Mutations in a nanobody against an Acidobacteriota HPt domain-containing protein

The starting design is a 113-residue nanobody, modelled with its three CDR loops against a helical surface of an HPt domain-containing protein from Acidobacteriota. Every structure and outcome here comes from computation, not from laboratory measurement.

Target sequence: MATDPDSGLRGEDPADSRLDLDVMDQLLGLDDGEVGLLEEMLGLYKEDTPGRIEAIGVALAEGDMAEMADVAHAVKGSAGTMGAPKVRAVAALLEGGGRQGKWEAPAGELLERLKAAYGESVAALEAFVAARKAG

Starting design: EVQLVESGGGVVQPGGSLRLSCVASRIDFSRLIMAWYRQTPGNQRDWLATISRTGRIYYADSVKGRFTVSRDNAKNTVYLQMNSLRPEDTALYYCRDIFFNYWGQGTLVTVSS

The two are predicted to dock like this:
Amino acid sequence: MATDPDSGLRGEDPADSRLDLDVMDQLLGLDDGEVGLLEEMLGLYKEDTPGRIEAIGVALAEGDMAEMADVAHAVKGSAGTMGAPKVRAVAALLEGGGRQGKWEAPAGELLERLKAAYGESVAALEAFVAARKAG
Amino acid sequence: EVQLVESGGGVVQPGGSLRLSCVASRIDFSRLIMAWYRQTPGNQRDWLATISRTGRIYYADSVKGRFTVSRDNAKNTVYLQMNSLRPEDTALYYCRDIFFNYWGQGTLVTVSS
């Protein structure tokens, strides 16, 4: 799995962490410590990512491994931008499986893990935003 | 595939102005959160400004009051108006879609007498 160049300074193992705090700091920094931009990005994440996860499932069912890998790559990128390391990590496994045929787990299992990781990431991001608005 | 293309760079004297454009294609531009960055040789890209989907605007302290970002969703375009240019503004200027992480190729701005 490729690591975010900035994650080694403050981050934990992406598979064990709900949010990449270095990414959160970077996003807050763009908004002078406020959460407005992060809220807008979270909105787009929620608008976009479920459809991409569904598209991964459709591509898998049709046997279109190239399309599946391309969509997984997009999810991996967006998850990295949002500081969602579990989503990024599972999307990377799907991408790698589709491009190289080297599967860490069955594709259907990875897809279910991706759905779960996505749900966890949204909850964590919403809590992060809520905590900063209360403070 | 999504493309972001910058234009409007050039050579300008100190105190001058330039307007950069970045046109997005093959994506719903109204969904994009757009930013401008610049890079000098041997350095990382520096964030300059962001304009959100709802029109909220954020600036780096180094450019506040001199640079203005705007967007025209009908033309799939984000703009950077740069005023009171200084030699230290000389750089390669990039637009970026923050959420989907697409970058343009850059447009060169040279501020020199």
């Amino acid at each position: 799995m490729a690591t975010d160049p900035d994650s080694g300074l403050r981050g934990e193992d992406p598979a064990d962490s709900r949010l990449d705090l270095d990414v959160m700091d970077q996003l807050l920094g763009l908004d002078d410590g406020e959460v407005g931009l992060l809220e807008e990005m979270l909105g787009l994440y929620k608008e976009d990512t479920p459809g991409r996860i569904e598209a991964i499932g459709v591509a898998l069912a049709e046997g279109d491994m190239a399309e599946m890998a391309d969509v997984a790559h997009a999810v991996k990128g967006s998850a990295g931008t949002m500081g969602a390391p579990k989503v990024r990590a599972v999307a990377a496994l799907l991408e790698g499986g589709g491009r190289q045929g080297k599967w860490e787990a069955p594709a259907g299992e990875l897809l279910e893990r991706l759905k779960a990781a996505y749900g966890e990431s949204v909850a964590a991001l919403e809590a992060f935003v809520a905590a900063r608005k209360a403070g | 595939e999504v493309q972001l293309v910058e234009s409007g760079g050039g050579v300008v004297q100190p105190g001058g102005s330039l307007r950069l454009s970045c046109v997005a294609s093959r994506i719903d531009f109204s969904r994009l959160i757009m930013a401008w960055y610049r890079q000098t040789p041997g350095n990382q890209r520096d964030w300059l400004a962001t304009i959100s989907r709802t029109g909220r605007i954020y600036y780096a302290d180094s450019v506040k009051g001199r640079f203005t970002v705007s967007r025209d969703n009908a033309k799939n375009t984000v703009y950077l108006q740069m005023n009171s240019l200084r030699p230290e503004d000389t750089a390669l200027y990039y637009c970026r879609d923050i959420f989907f992480n697409y970058w343009g190729q850059g447009t060169l701005v040279t501020v020199s007498s």

Numbering is sequential along each chain, not by an antibody scheme. The binder's Ile33 (CDR1), Ile98 and Phe99 (CDR3) cover a hydrophobic patch that includes target Leu37, Met41, Leu44 and Met82. Around them, binder Arg31, Arg53 and Arg56 form salt bridges with target Asp48, Glu47 and Glu40, respectively. Each mutant is made from the best design so far, the incumbent, and its mutation is carried forward only if it improves on that design.

Predicted engagement of the target falls steeply with I33W. Ile33 fits against target Leu37, Glu40 and Met41, whereas the tryptophan mutant cannot be placed reliably. The indole is probably too bulky for that space.

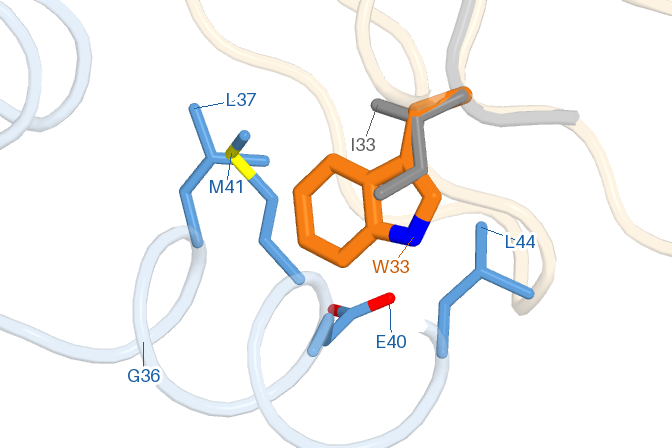
I33W laid onto the earlier design's pose, with the old side chain gray, the new one orange and target residues, including Leu37, Glu40 and Met41, blue. Here and below, any dashes link polar atoms that lie close in one sampled model; the text goes by what most predictions agree on, which may be fewer bonds.

With the incumbent as the baseline, F99L greatly lowers predicted affinity. Phe99 contacts target Leu44, Tyr45, Asp48, Ser78 and Met82, and with leucine no convincing complex emerges. Hydrophobic character alone seems unable to replace the broad, flat ring.

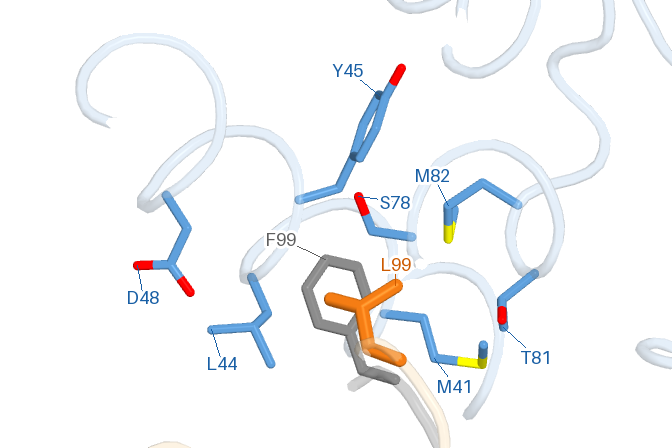
F99L among target Leu44, Tyr45, Ser78 and Met82.

The I33L mutant is predicted to associate about as readily as the incumbent. Leucine still meets target Leu37 and Met41, although target Glu40 loses both this position's packing and its salt bridge to binder Arg56. An aliphatic residue of the same size appears acceptable here.

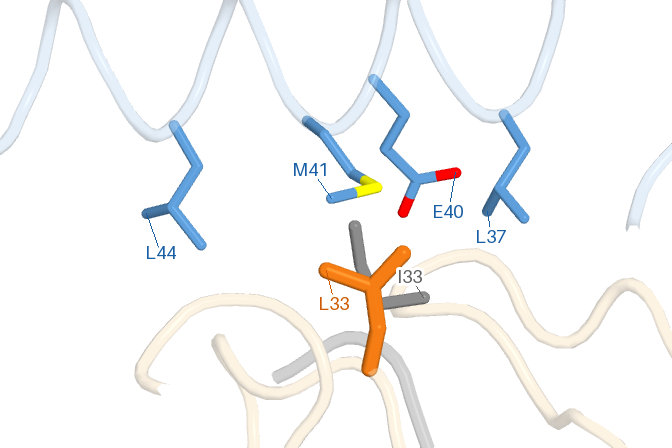
I33L beside target Leu37, Glu40 and Met41.

Modelled engagement is essentially unchanged by T54H. In CDR2, Thr54 hydrogen-bonds to target Glu40 and rests against it, while histidine only grazes it. This suggests that the bond contributes little.

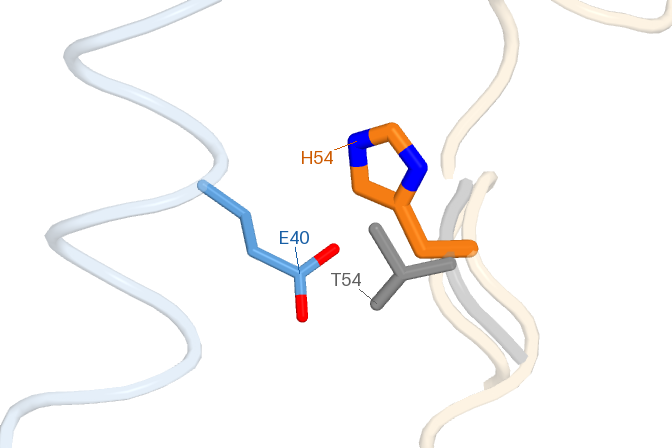
T54H next to target Glu40.

R53H keeps predicted affinity near the incumbent's. Arg53, also in CDR2, lies against target Leu44 and pairs with Glu47. Histidine gives up both for a faint contact with target Glu40, and binder Thr50 leaves target Leu37. The contacts do not explain why these losses are tolerated.

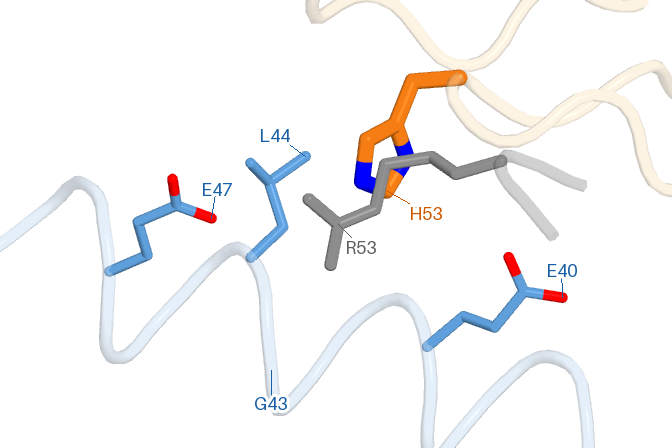
R53H with target Glu40, Leu44 and Glu47.

The I98L mutant is expected to associate more readily, and it becomes the incumbent. Ile98 reaches only target Met41, whereas leucine also reaches Leu30 and Leu37. Moving the branch farther from the backbone apparently suits this nonpolar surface, enough to outweigh the loss of the bridge from binder Arg56 to target Glu40.

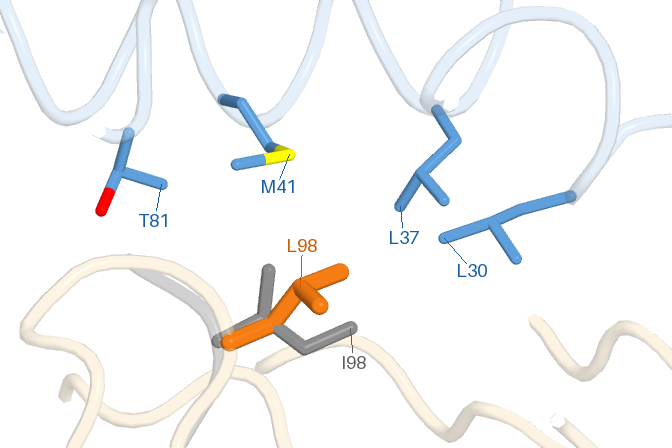
I98L among target Leu30, Leu37, Met41 and Thr81.

Computed engagement drops sharply with F99A. In the incumbent, Phe99 nestles among target Leu44, Tyr45, Ser78 and Met82 and makes a backbone hydrogen bond to Thr81. The alanine mutant has no dependable placement, presumably because a methyl group leaves most of this site empty.

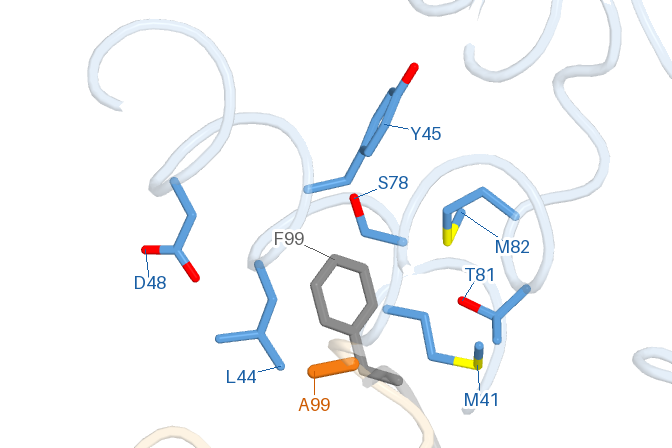
F99A facing target Leu44, Tyr45, Thr81 and Met82.

Relative to the incumbent, R53K lowers predicted affinity. Lysine stays against target Leu44 but lacks arginine's salt bridge to Glu47, and binder Leu98 loses touch with target Met41. Since histidine shed the same bridge without penalty, that loss alone is an unlikely explanation.

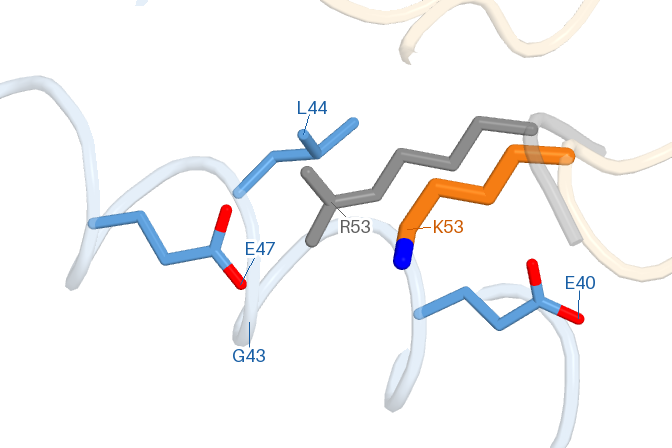
R53K near target Leu44 and Glu47.

The R31I mutant is predicted to associate more readily than the incumbent and replaces it. This CDR1 position trades a salt bridge with target Asp48 for packing against Leu44. Binder Phe100 gains contact with target Arg52, and binder Thr54 adds a backbone hydrogen bond to target Glu40, although binder Glu1 now approaches the like-charged target Asp70. Covering more of the hydrophobic patch may be worth more than the ion pair.

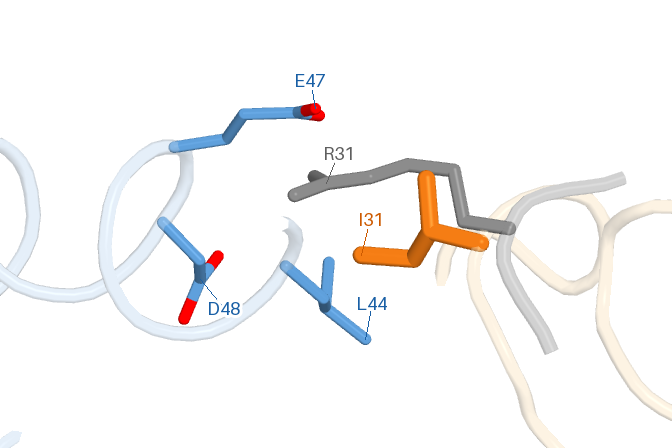
R31I alongside target Leu44, Glu47 and Asp48.

With F99L, now on the R31I/I98L background, predicted engagement again wanes severely. Phenylalanine's contacts with target Leu44, Tyr45, Ser78, Thr81 and Met82 give way to a complex too uncertain to interpret. The gains elsewhere do not seem to make the ring dispensable.

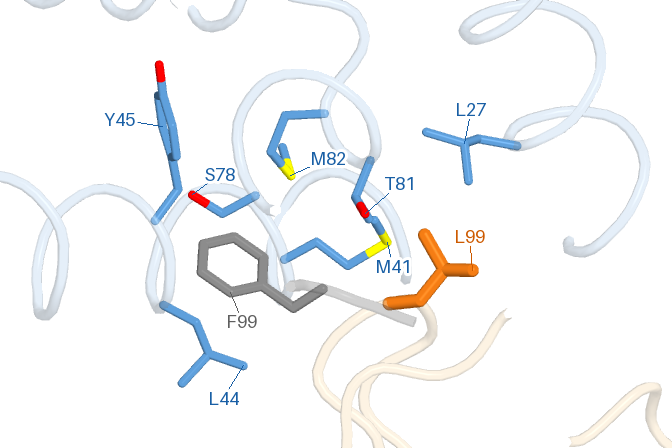
F99L surrounded by target Met41, Leu44, Tyr45 and Met82.

Against the incumbent, F99Y lowers computed affinity by a wide margin. Tyrosine retains the packing with target Leu44, Tyr45, Ser78 and Met82 and the backbone bond to Thr81, so the contacts leave the drop unexplained. One possibility is that its hydroxyl is costly to bury here.

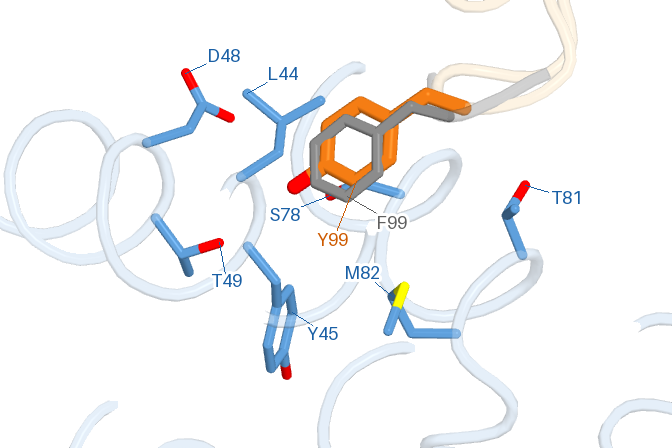
F99Y among target Tyr45, Asp48, Thr49 and Met82.

The Y58H mutant is modelled as associating about as readily as the incumbent. Tyr58, in CDR2, rests on target Asp31 and Leu37, while histidine leaves Leu37 and adds a hydrogen bond to Asp31. Binder Asn101 also meets target Thr81, and binder Glu1 moves away from target Asp70. The gains and the loss may roughly cancel.

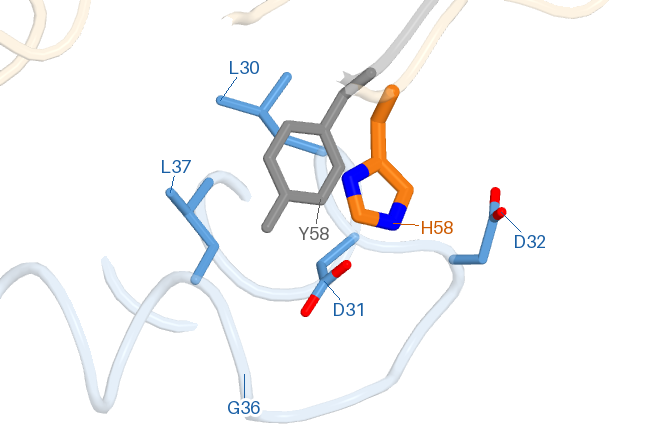
Y58H beside target Asp31, Asp32 and Leu37.

Expected engagement weakens greatly with L98G. Leu98 contacts target Leu30 and Met41 and has a backbone hydrogen bond to Thr81, but glycine merely brushes Met41 and Thr81. New contacts from binder Tyr58 to target Leu30 and Asp31, and from binder Asn101 to the backbone of target Gly77, do not compensate. Glycine probably leaves a gap and may also loosen CDR3.

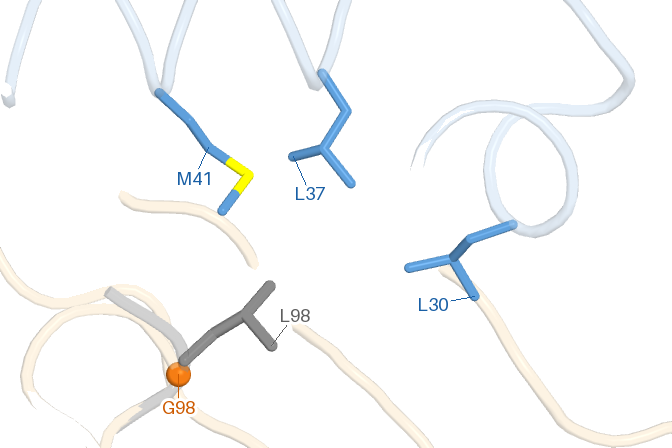
L98G opposite target Leu30, Leu37 and Met41.

Y58R raises predicted affinity over the incumbent and is carried forward. Where tyrosine lay against target Asp31 and Leu37, arginine lies along Leu30, Asp31 and Asp32 and forms salt bridges with Asp31, Asp32 and Glu34. A long, positive side chain plausibly complements this acidic helix end and loop.

Other contacts shift too. Binder Arg56 pairs with target Glu34, binder Phe99 and Asn101 reach target Asp48 and Thr81, respectively, and binder Glu1 no longer sits near target Asp70. Binder Thr54 loses its backbone bond to target Glu40, and binder Leu98 its contact with target Met41.

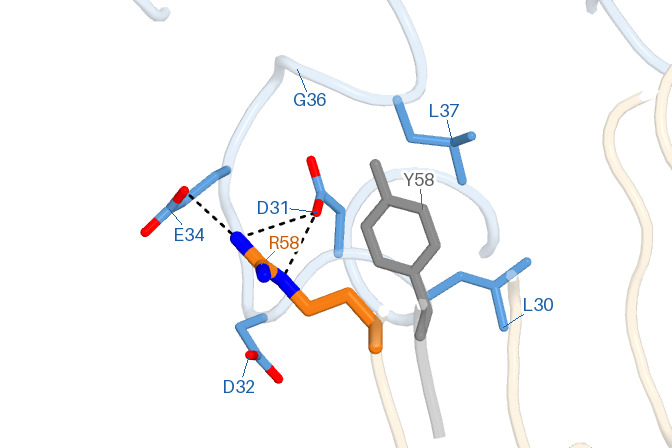
Y58R with target Leu30, Asp31, Asp32 and Glu34.

On this background, the R53K mutant is predicted to associate less readily than the incumbent. This time lysine keeps the bridge to target Glu47 and loses Leu44. Binder Leu98 regains target Met41, but binder Phe99 and Asn101 part from target Asp48 and Thr81. Lysine thus reproduces only part of arginine's role in either background, though why it fares worse than histidine remains unclear.

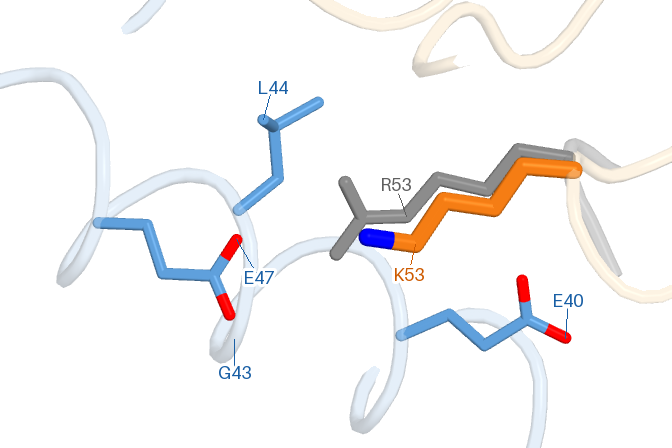
R53K next to target Glu40, Leu44 and Glu47.

Computed engagement holds steady with T54N. Asparagine preserves threonine's hydrogen bond and packing with target Glu40, consistent with a permissive position, and the incumbent keeps Thr54.

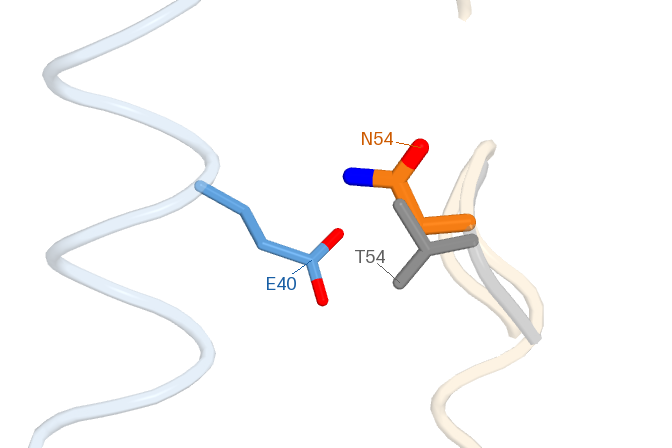
T54N beside target Glu40.

The best design overall is R31I/Y58R/I98L. Its interface is modelled with confidence, and it is predicted to bind far better than the starting design.

Final design: EVQLVESGGGVVQPGGSLRLSCVASRIDFSILIMAWYRQTPGNQRDWLATISRTGRIRYADSVKGRFTVSRDNAKNTVYLQMNSLRPEDTALYYCRDLFFNYWGQGTLVTVSS

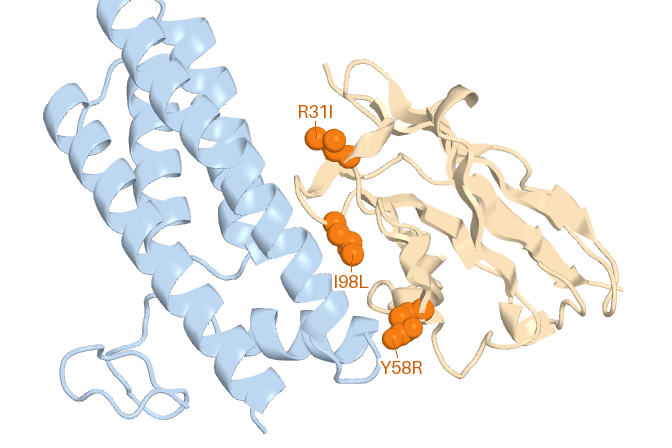
The whole final complex, with the target pale blue, the binder pale orange and the side chains of R31I/Y58R/I98L as orange spheres.

Against this target, the predictions favor a closely fitted hydrophobic center bordered by positive charge. In the binder's CDR3, they favor phenylalanine at 99, against target Leu44, Tyr45 and Met82, and leucine at 98, against target Leu30, with backbone hydrogen bonds from both positions to target Thr81. In CDR1 they favor medium-sized aliphatic residues: isoleucine at 31 over target Leu44, and isoleucine or leucine at 33 over target Leu37 and Met41.

In CDR2 they favor arginine at 58, facing target Asp31, Asp32 and Glu34. Arginine also suits 53, near target Glu47, though histidine is tolerated, and 54 accepts threonine, asparagine or histidine. A nearby acid does not always call for arginine, as position 31 shows. The changes predicted to cost most are tryptophan at 33, glycine at 98, and alanine, leucine or even tyrosine at 99, while lysine at 53 carries a smaller penalty.